The starting design was a helical minibinder of 88 residues, modelled against a helical face of hemerythrin from Cyanophyceae. All structures and outcomes described here were computed, and are plausible predictions that no experiment has checked.

Target sequence: MATWNESLKIGVPLIDVQHQQLFDQMDLLVDSIRNKKDFKQIKNILHFLKMYVANHFGYEEQCMHLYKCPMAGQNQLAHLYFNKRLTEIEVLVDSAQSLDHVADKVSQELIHWFVNHVRGIDSNLGPCAQPTG

Starting design: ESLAQRLAKIAKEFGLSDDSLVKDLINTAKKYEKDRKKMGKALLKVFEKHPKRLEKYIKMFEGIDFTDPDNVIRGALFIITNMIQEKQ

Predicted starting complex, target first:
């Protein structure tokens, strides 16, 4: 089941593309672990997820800084939290140990968390980015 | 949604329809839409035709197995998204 849907759009075109890309990649990571894909495939999926996260967080933080959004600091702290969780998952995958429970960790700590992040913080970027004229 | 459809939609929305790399990616994805393995091989050749455009991604893609056609497809999506970000 795909996590992304149109209700998650915040109305900033590139951000919406990036959010879909992130959710699709995280869903793929969960599905690949649960279907017992080989570790090389899973590591490559995680590699792309890291690149997508870096691009998106950098662009979004830049937008919030440019528009002086009041949630910019809160957003940056939330992104640090997400990156810490992503690093923990990366360590588990890189250890070449069993990936039991890693799929649930991705689902709960990355996917579910990021849905709430998009709805609670990123949704304010559209109104914040309105031209002042 | 096919790769070709997704790339074309992104290119149109963000003004990249005339970019030579973007056109090559879209045309290649259309041509090999029914054969994912051939699509991956052909997309990799598109990367090789645009060496200056791909130069900055070489280090980012280090360690990725491009014999897997899905990784070549993910690479293509990453490149177009990054191009949009640089244009903004």
């Amino acid at each position: 089941m795909a996590t992304w849907n149109e209700s998650l759009k915040i109305g900033v075109p590139l951000i919406d593309v990036q959010h879909q890309q992130l959710f699709d990649q995280m869903d793929l990571l969960v599905d690949s672990i649960r279907n017992k894909k080989d570790f090389k495939q899973i590591k490559n999926i995680l590699h792309f997820l890291k690149m997508y996260v870096a691009n998106h967080f950098g662009y979004e933080e830049q937008c919030m800084h440019l528009y002086k959004c009041p949630m910019a600091g809160q957003n940056q702290l939330a992104h640090l939290y997400f990156n810490k969780r992503l690093t923990e998952i990366e360590v588990l995958v890189d250890s070449a140990q069993s990936l039991d429970h890693v799929a649930d960790k991705v689902s709960q700590e990355l996917i579910h968390w990021f849905v709430n992040h998009v709805r609670g913080i990123d949704s304010n970027l559209g109104p914040c980015a309105q031209p002042t004229g | 949604e096919s790769l070709a459809q997704r790339l074309a939609k992104i290119a149109k929305e963000f003004g990249l329809s005339d970019d030579s790399l973007v056109k090559d990616l879209i045309n290649t994805a259309k041509k090999y839409e029914k054969d994912r393995k051939k699509m991956g091989k052909a997309l990799l050749k598109v990367f090789e035709k645009h060496p200056k455009r791909l130069e900055k991604y070489i280090k980012m893609f280090e360690g990725i197995d491009f014999t897997d056609p899905d990784n070549v497809i993910r690479g293509a999506l990453f490149i177009i998204t990054n191009m949009i970000q640089e244009k903004q």

The binder's fourth helix supplied much of the interface. Its Asn71 hydrogen-bonded to target Asn44, Arg74 lay against target Phe48, and Phe78 rested on target Met51, Tyr52 and Asn55. Farther along, Asn82 hydrogen-bonded to target Asn55, and Gln85 sat among target Leu14, Gln18, Asn55 and Tyr59. The third helix and the following loop met target Lys40, Asn44, His47, Phe48 and Met51, while the first helix contributed through Arg6 and Phe14.

## Step 1: Glu62 and Arg74

Changing binder glutamate 62 to proline and arginine 74 to lysine was predicted to destabilize the complex. Lys74 still lay against target Phe48 but lacked the hydrogen bond from its backbone to target Tyr52. In the loop, where Glu62 had only grazed target His47, Pro62 made a backbone hydrogen bond to it, while binder Met60 lost its own. Either a stiffer loop or the loss of arginine's flat guanidinium group could have been responsible. Neither substitution was kept.

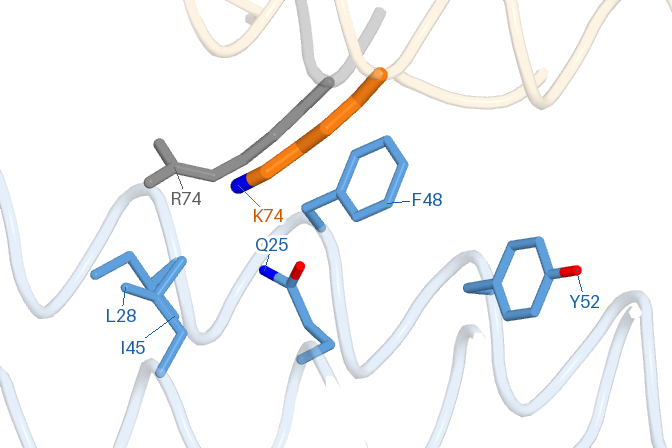
Arginine 74 to lysine, with the old side chain in gray, the new one in orange, and target residues including Phe48 and Tyr52 in blue. Each close-up shows one of several predicted models, with close polar atoms joined by dashes; the description keeps to bonds found in a majority of the models.

## Step 2: Ile64

With binder isoleucine 64 changed to tyrosine, predicted affinity stayed about level. The isoleucine had reached from the loop to target His47 and Phe48, whereas the tyrosine kept only Phe48. Binder Asp65 and Asn71 lost their hydrogen bonds to target Asn44, but new packing, including binder Met60 against target Met51, may have compensated. The starting design remained the running best.

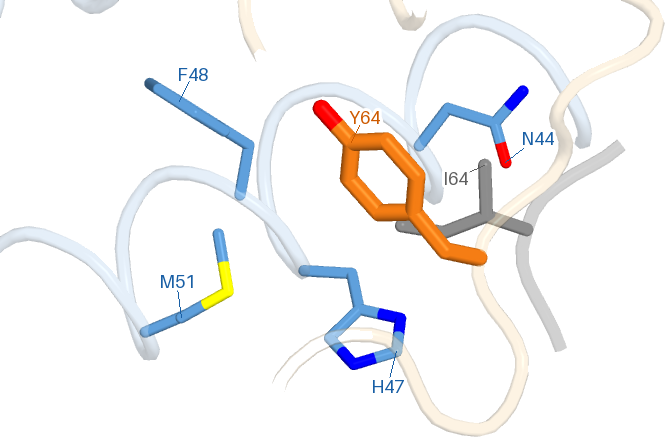
Isoleucine 64 to tyrosine, beside target Asn44, His47, Phe48 and Met51.

## Step 3: Met60 and Gln85

Substituting binder methionine 60 to histidine and glutamine 85 to aspartate made predicted affinity fall sharply. Met60, in the third helix, had bonded through its backbone to target His47, and Gln85 had hydrogen-bonded to target Gln18 and the backbone of Asn55. A shorter, charged aspartate would plausibly struggle to span those partners, but the variant could not be placed reliably on the target, so the cause stayed uncertain. It was discarded.

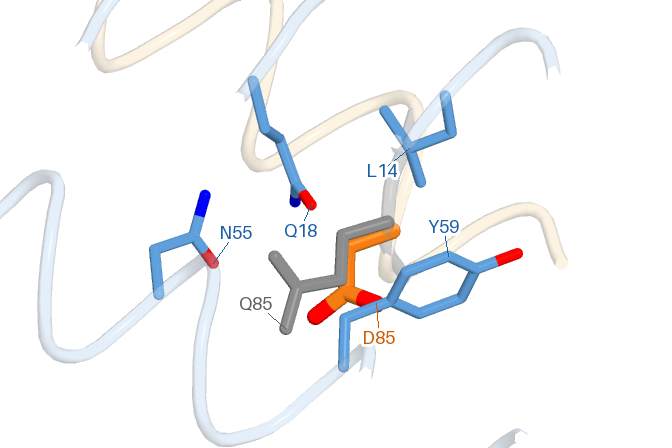
Glutamine 85 to aspartate, with target Leu14, Gln18, Asn55 and Tyr59.

## Step 4: Arg6 and Asn82

The variant taking arginine 6 to lysine and asparagine 82 to aspartate was expected to be a stronger binder. Arg6 had formed a salt bridge with target Asp24. Lys6 instead paired with the target's Glu6, lay against its Val17 and hydrogen-bonded to its Gln20. Asp82 preserved the hydrogen bond to target Asn55.

Binder Leu3 and Ile10 also settled onto the hydrophobic patch of target Pro13, Leu14 and Val17, although Phe14 drew away from it and Asp65 lost its salt bridge to target Lys40. A better seated first helix was a reasonable explanation, but neither substitution was tested alone. Both entered the running best.

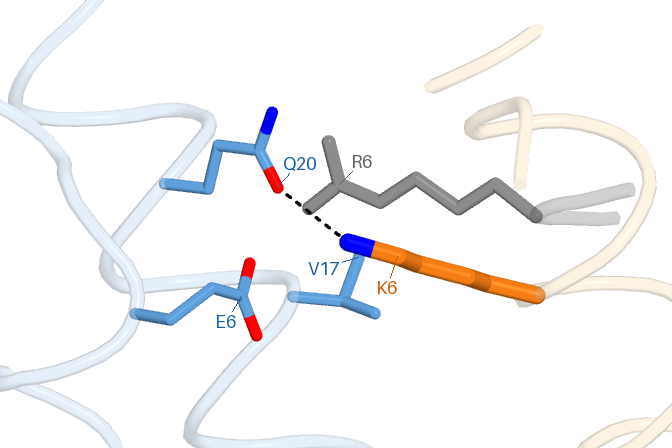
Arginine 6 to lysine near target Glu6, Val17 and Gln20, with the old binder laid onto the new pose.

## Step 5: Phe61 and Glu62

Changing binder phenylalanine 61 to aspartate and glutamate 62 to alanine was predicted to destabilize the complex severely. Phe61 had extended from the third helix onto target Phe48 and Met51, while Glu62 hardly reached target His47. No dependable arrangement emerged for the variant, which was dropped. Burying a carboxylate against nonpolar groups is costly, making position 61 the likelier, though unproven, cause.

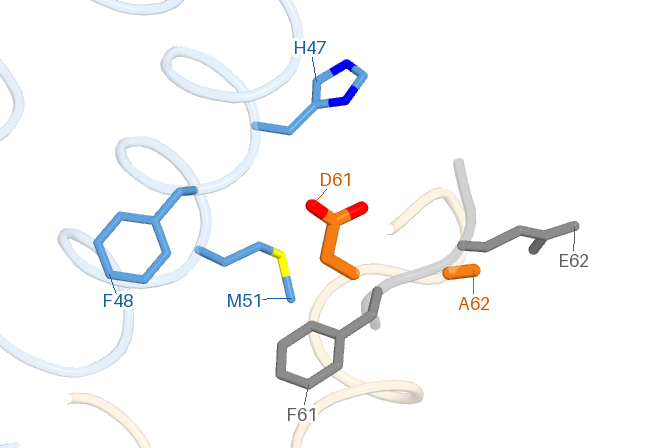
Phenylalanine 61 to aspartate and glutamate 62 to alanine, with target His47, Phe48 and Met51.

## Step 6: Phe78

When binder phenylalanine 78 was changed to glutamate, predicted affinity fell steeply. The ring had covered target Met51, Tyr52 and Asn55 from the fourth helix, and glutamate retained only Tyr52. Binder Gln85 also lost its packing against target Asn55. This lone substitution suggested that the middle of the site needed a broad nonpolar surface, which a flexible, strongly hydrated acid could not offer. Phe78 stayed.

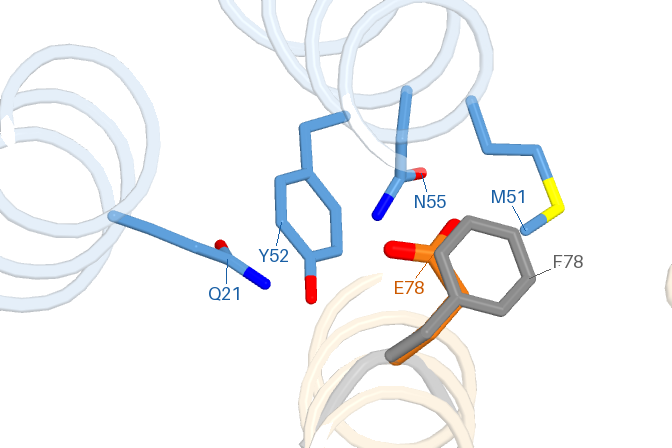
Phenylalanine 78 to glutamate, among target Gln21, Met51, Tyr52 and Asn55.

## Step 7: Lys6 and Ile64

Taking lysine 6 to glutamate and isoleucine 64 to valine gave what was expected to be a weaker binder. The new glutamate kept none of the lysine's contacts with target Glu6, Val17 and Gln20, consistent with attraction turning into repulsion. In the loop, the smaller valine still touched target His47 and Phe48 but no longer reached Asn44. Either loss could have mattered, and the pair was set aside.

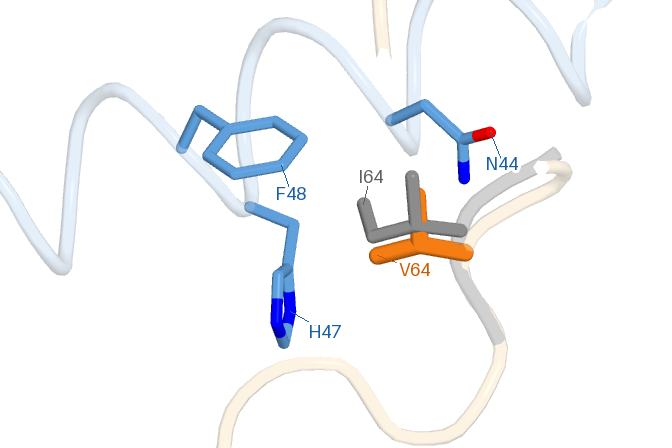
Isoleucine 64 to valine, next to target Asn44, His47 and Phe48.

## Step 8: Asn71

The substitution of binder asparagine 71 to serine was predicted to destabilize the complex greatly. Asn71 had hydrogen-bonded to target Asn44 and leaned on Phe48, while serine, apparently too short, made no lasting contact. Binder Phe61 also came off target Phe48. Since the bond to Asn44 had vanished harmlessly in step 2, the damage probably involved the wider loss of packing. Asn71 was retained.

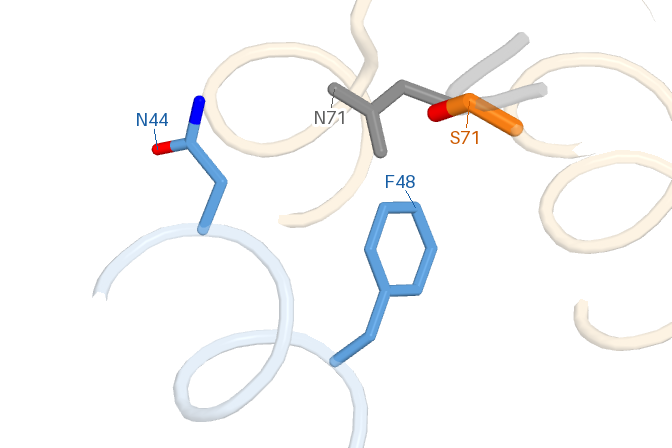
Asparagine 71 to serine, facing target Asn44 and Phe48.

## Step 9: Leu7 and Phe14

Changing binder leucine 7 to phenylalanine and phenylalanine 14 to histidine made little difference to predicted affinity. Phe7 met target Val17 as the leucine had, and His14, like the ring it replaced, only brushed target Tyr59. Binder Leu3 lost its contact with target Val17 at no evident cost. This part of the first helix seemed tolerant, and the running best stood.

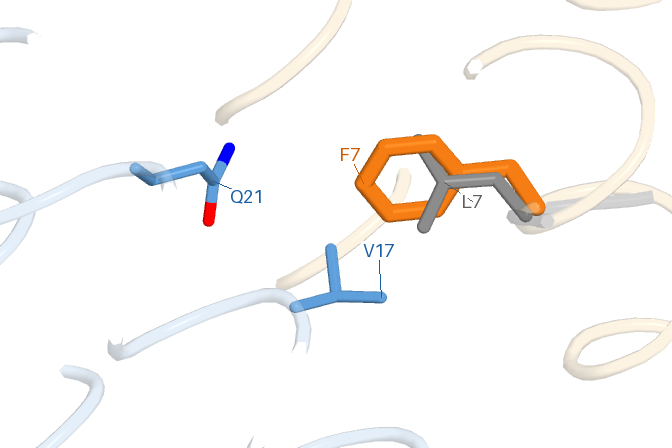
Leucine 7 to phenylalanine, near target Val17 and Gln21.

## Step 10: Ile64 and Gln85

With isoleucine 64 changed to threonine and glutamine 85 to serine, the design was expected to be a much weaker binder. Thr64 held on to target Phe48 but gave up Asn44 and His47. Ser85 hydrogen-bonded to target Asn55 and touched Tyr59, yet lacked glutamine's bonds to Gln18 and the Asn55 backbone. Smaller polar side chains apparently left both sites underfilled, though their shares could not be separated. Neither was carried forward.

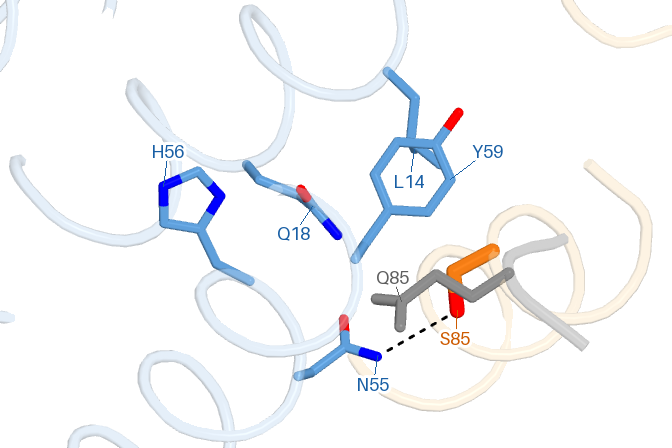
Glutamine 85 to serine, with target Gln18, Asn55 and Tyr59 among its neighbours.

## Step 11: Thr81

On changing binder threonine 81 to leucine, predicted affinity rose. From the fourth helix, the threonine had touched target Leu14, whereas the longer leucine reached target Gln21 and Tyr52. Binder Phe14 returned to target Pro13 and Leu14, and binder Lys6 hydrogen-bonded to target Gln21, although other first-helix packing was lost. Leucine offers more nonpolar surface and suits a helix better than beta-branched threonine, and both properties may have helped. Leu81 joined the running best.

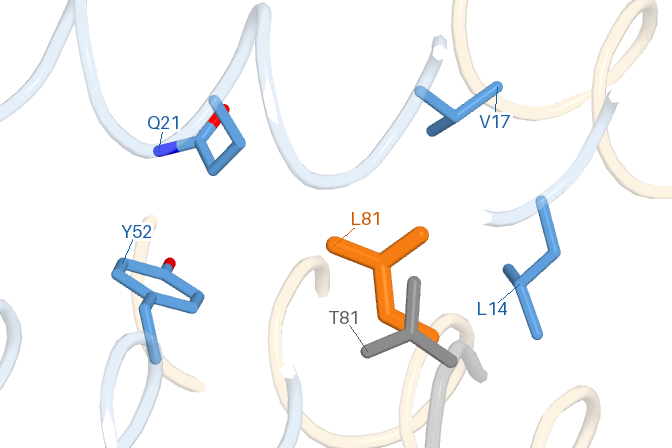
Threonine 81 to leucine, among target Leu14, Val17, Gln21 and Tyr52.

## Step 12: Asp65

Substituting binder aspartate 65 to alanine brought a large fall in predicted affinity. In the running best, this loop residue again formed a salt bridge with target Lys40, packed against it, and bonded through its backbone to target Asn44. The alanine variant had no trustworthy placement and was rejected. The aspartate probably helped shape the loop as well as pairing charges, since step 4 had improved despite losing that salt bridge.

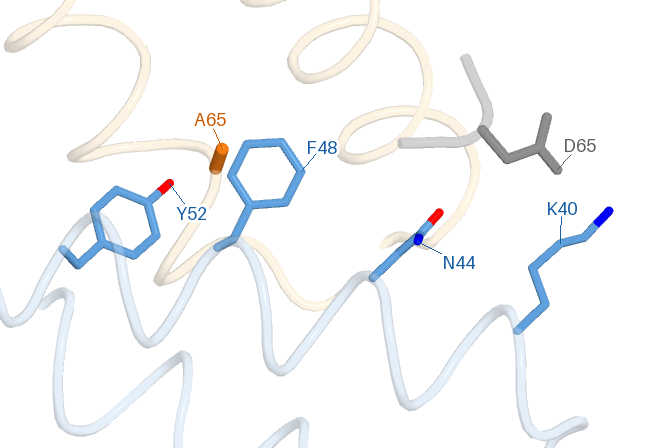
Aspartate 65 to alanine near target Lys40 and Asn44, with the variant laid onto the earlier design's pose.

## Step 13: Arg74 and Ile84

Changing binder arginine 74 to phenylalanine and isoleucine 84 to lysine was predicted to destabilize the complex strongly. Phe74 preserved the contacts with target Phe48 and Tyr52 and added Leu28. Farther along the fourth helix, Lys84 abandoned target Leu14, a poor partner for a charged group. Binder Asp65 and Asn71 also lost their hydrogen bonds to target Asn44. The blame could not be assigned to one substitution, and both were dropped.

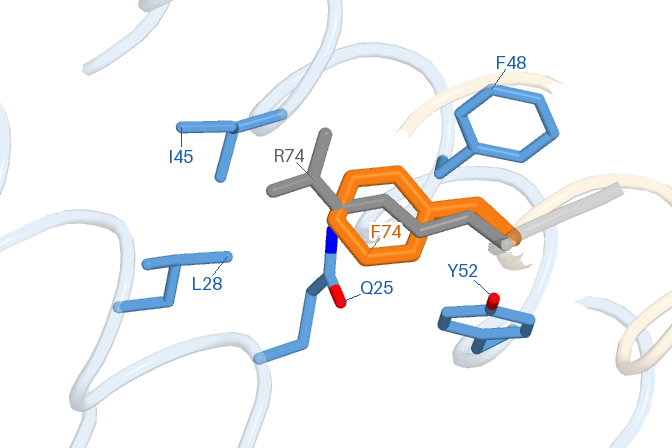
Arginine 74 to phenylalanine, with target residues including Leu28, Phe48 and Tyr52.

## Step 14: Arg74 and Phe78

The design carrying arginine 74 to proline and phenylalanine 78 to methionine was expected to be a far weaker binder. The local contacts did not explain this: Pro74 still met target Phe48 and Tyr52, and Met78 reached target Met51, Tyr52 and Asn55 as before. Proline lacks the amide hydrogen that sustains a helix and may have strained the fourth, while methionine is more flexible than an aromatic ring. The running best was unchanged.

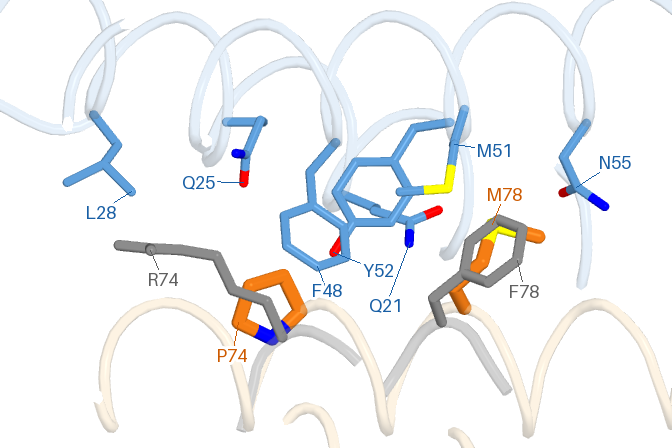
Arginine 74 to proline and phenylalanine 78 to methionine, beside target Phe48, Met51, Tyr52 and Asn55.

## Step 15: Phe14 and Ile84

After binder phenylalanine 14 was changed to valine and isoleucine 84 to leucine, predicted affinity was essentially the same. Val14 lost the ring's hold on target Pro13, Leu14 and Val17, but binder Ile10 and Lys6 moved onto parts of that patch, perhaps making up the difference. Leu84 preserved the nonpolar contact with target Leu14. The pair was not adopted.

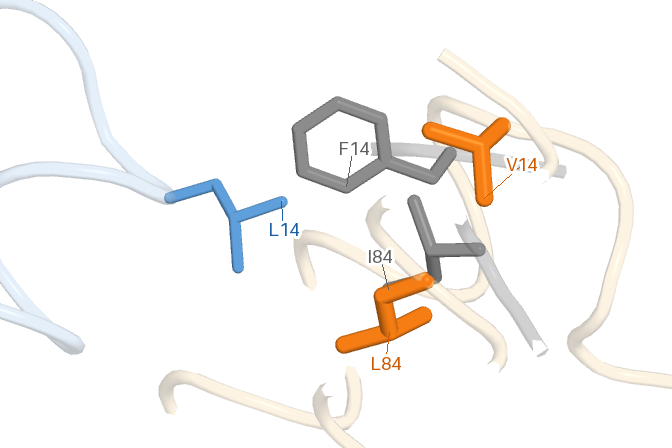
Phenylalanine 14 to valine and isoleucine 84 to leucine near target Leu14, with the old binder laid onto the new pose.

## Step 16: Leu25 and Pro51

Changing binder leucine 25 to isoleucine and proline 51 to alanine was predicted to stabilize the complex. These positions, in the second and third helices respectively, had no persistent contact with the target before or after. Elsewhere, binder Phe78 gained packing against target Phe48, and binder Arg74 lost its backbone hydrogen bond to target Tyr52. The benefit was presumably indirect, through a more regular helix without proline or altered packing within the binder. Both substitutions passed into the running best.

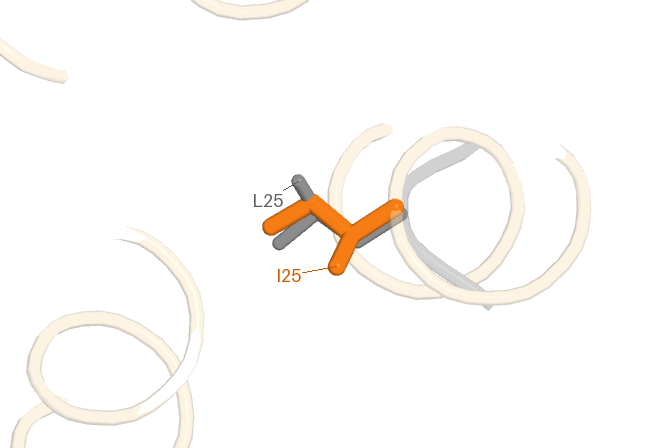
Leucine 25 to isoleucine, with no target residue close enough to be drawn.

## Step 17: Gly75 and Gln85

With binder glycine 75 changed to methionine and glutamine 85 to isoleucine, predicted affinity fell. Met75 pressed from the fourth helix against target Phe48, which the glycine had scarcely reached. Ile85 still lay against target Asn55 and Tyr59, but it left Leu14 and had no amide to bond with Gln18 or the Asn55 backbone. Those losses may have outweighed the added packing, although methionine's bulk could also have contributed. Neither substitution was kept.

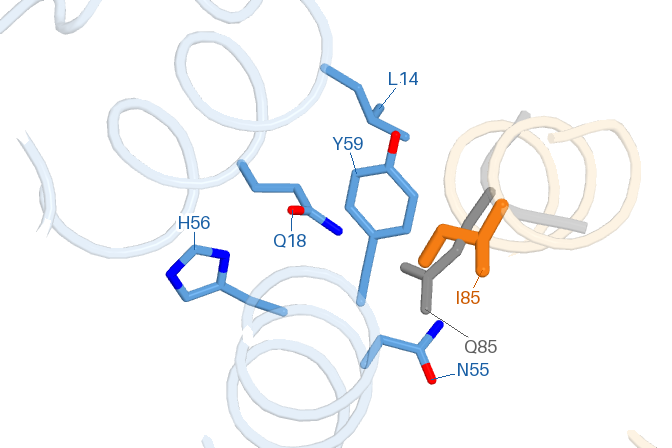
Glutamine 85 to isoleucine, among target Leu14, Gln18, Asn55, His56 and Tyr59.

## The final design and its site

The best design overall came from step 16 and was expected to be a far stronger binder than the start, with a confidently modelled interface. It combined arginine 6 to lysine, leucine 25 to isoleucine, proline 51 to alanine, threonine 81 to leucine and asparagine 82 to aspartate.

Final sequence: ESLAQKLAKIAKEFGLSDDSLVKDIINTAKKYEKDRKKMGKALLKVFEKHAKRLEKYIKMFEGIDFTDPDNVIRGALFIILDMIQEKQ

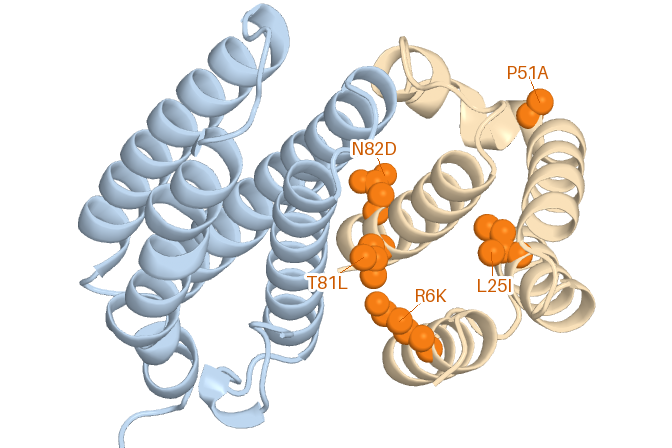
The whole final complex, with the target in pale blue, the binder in pale orange, and side chains that differ from the start as orange spheres.

The predictions favored a nonpolar centre flanked by polar side chains of sufficient reach. Target Phe48, Met51 and Tyr52 were well served by aromatic binder residues at 78 and, less certainly, 61, with a bulky residue such as isoleucine or tyrosine at 64. Leucine was preferred to threonine at 81, beside target Gln21. On one flank, single substitutions supported binder Asp65 and Asn71, facing target Lys40 and Asn44. On the other, paired substitutions pointed to binder Gln85 as a bridge between target Gln18 and Asn55.

Paired changes also favored binder Lys6 with Asp82, and Ile25 with Ala51, and suggested keeping arginine at 74 and an aliphatic residue at 84. Binder positions 7 and 14 were more forgiving. The predictions argued against acids facing the nonpolar centre, shortened side chains at 65, 71 or 85, and, more tentatively, a negative charge at 6 or proline within the fourth helix.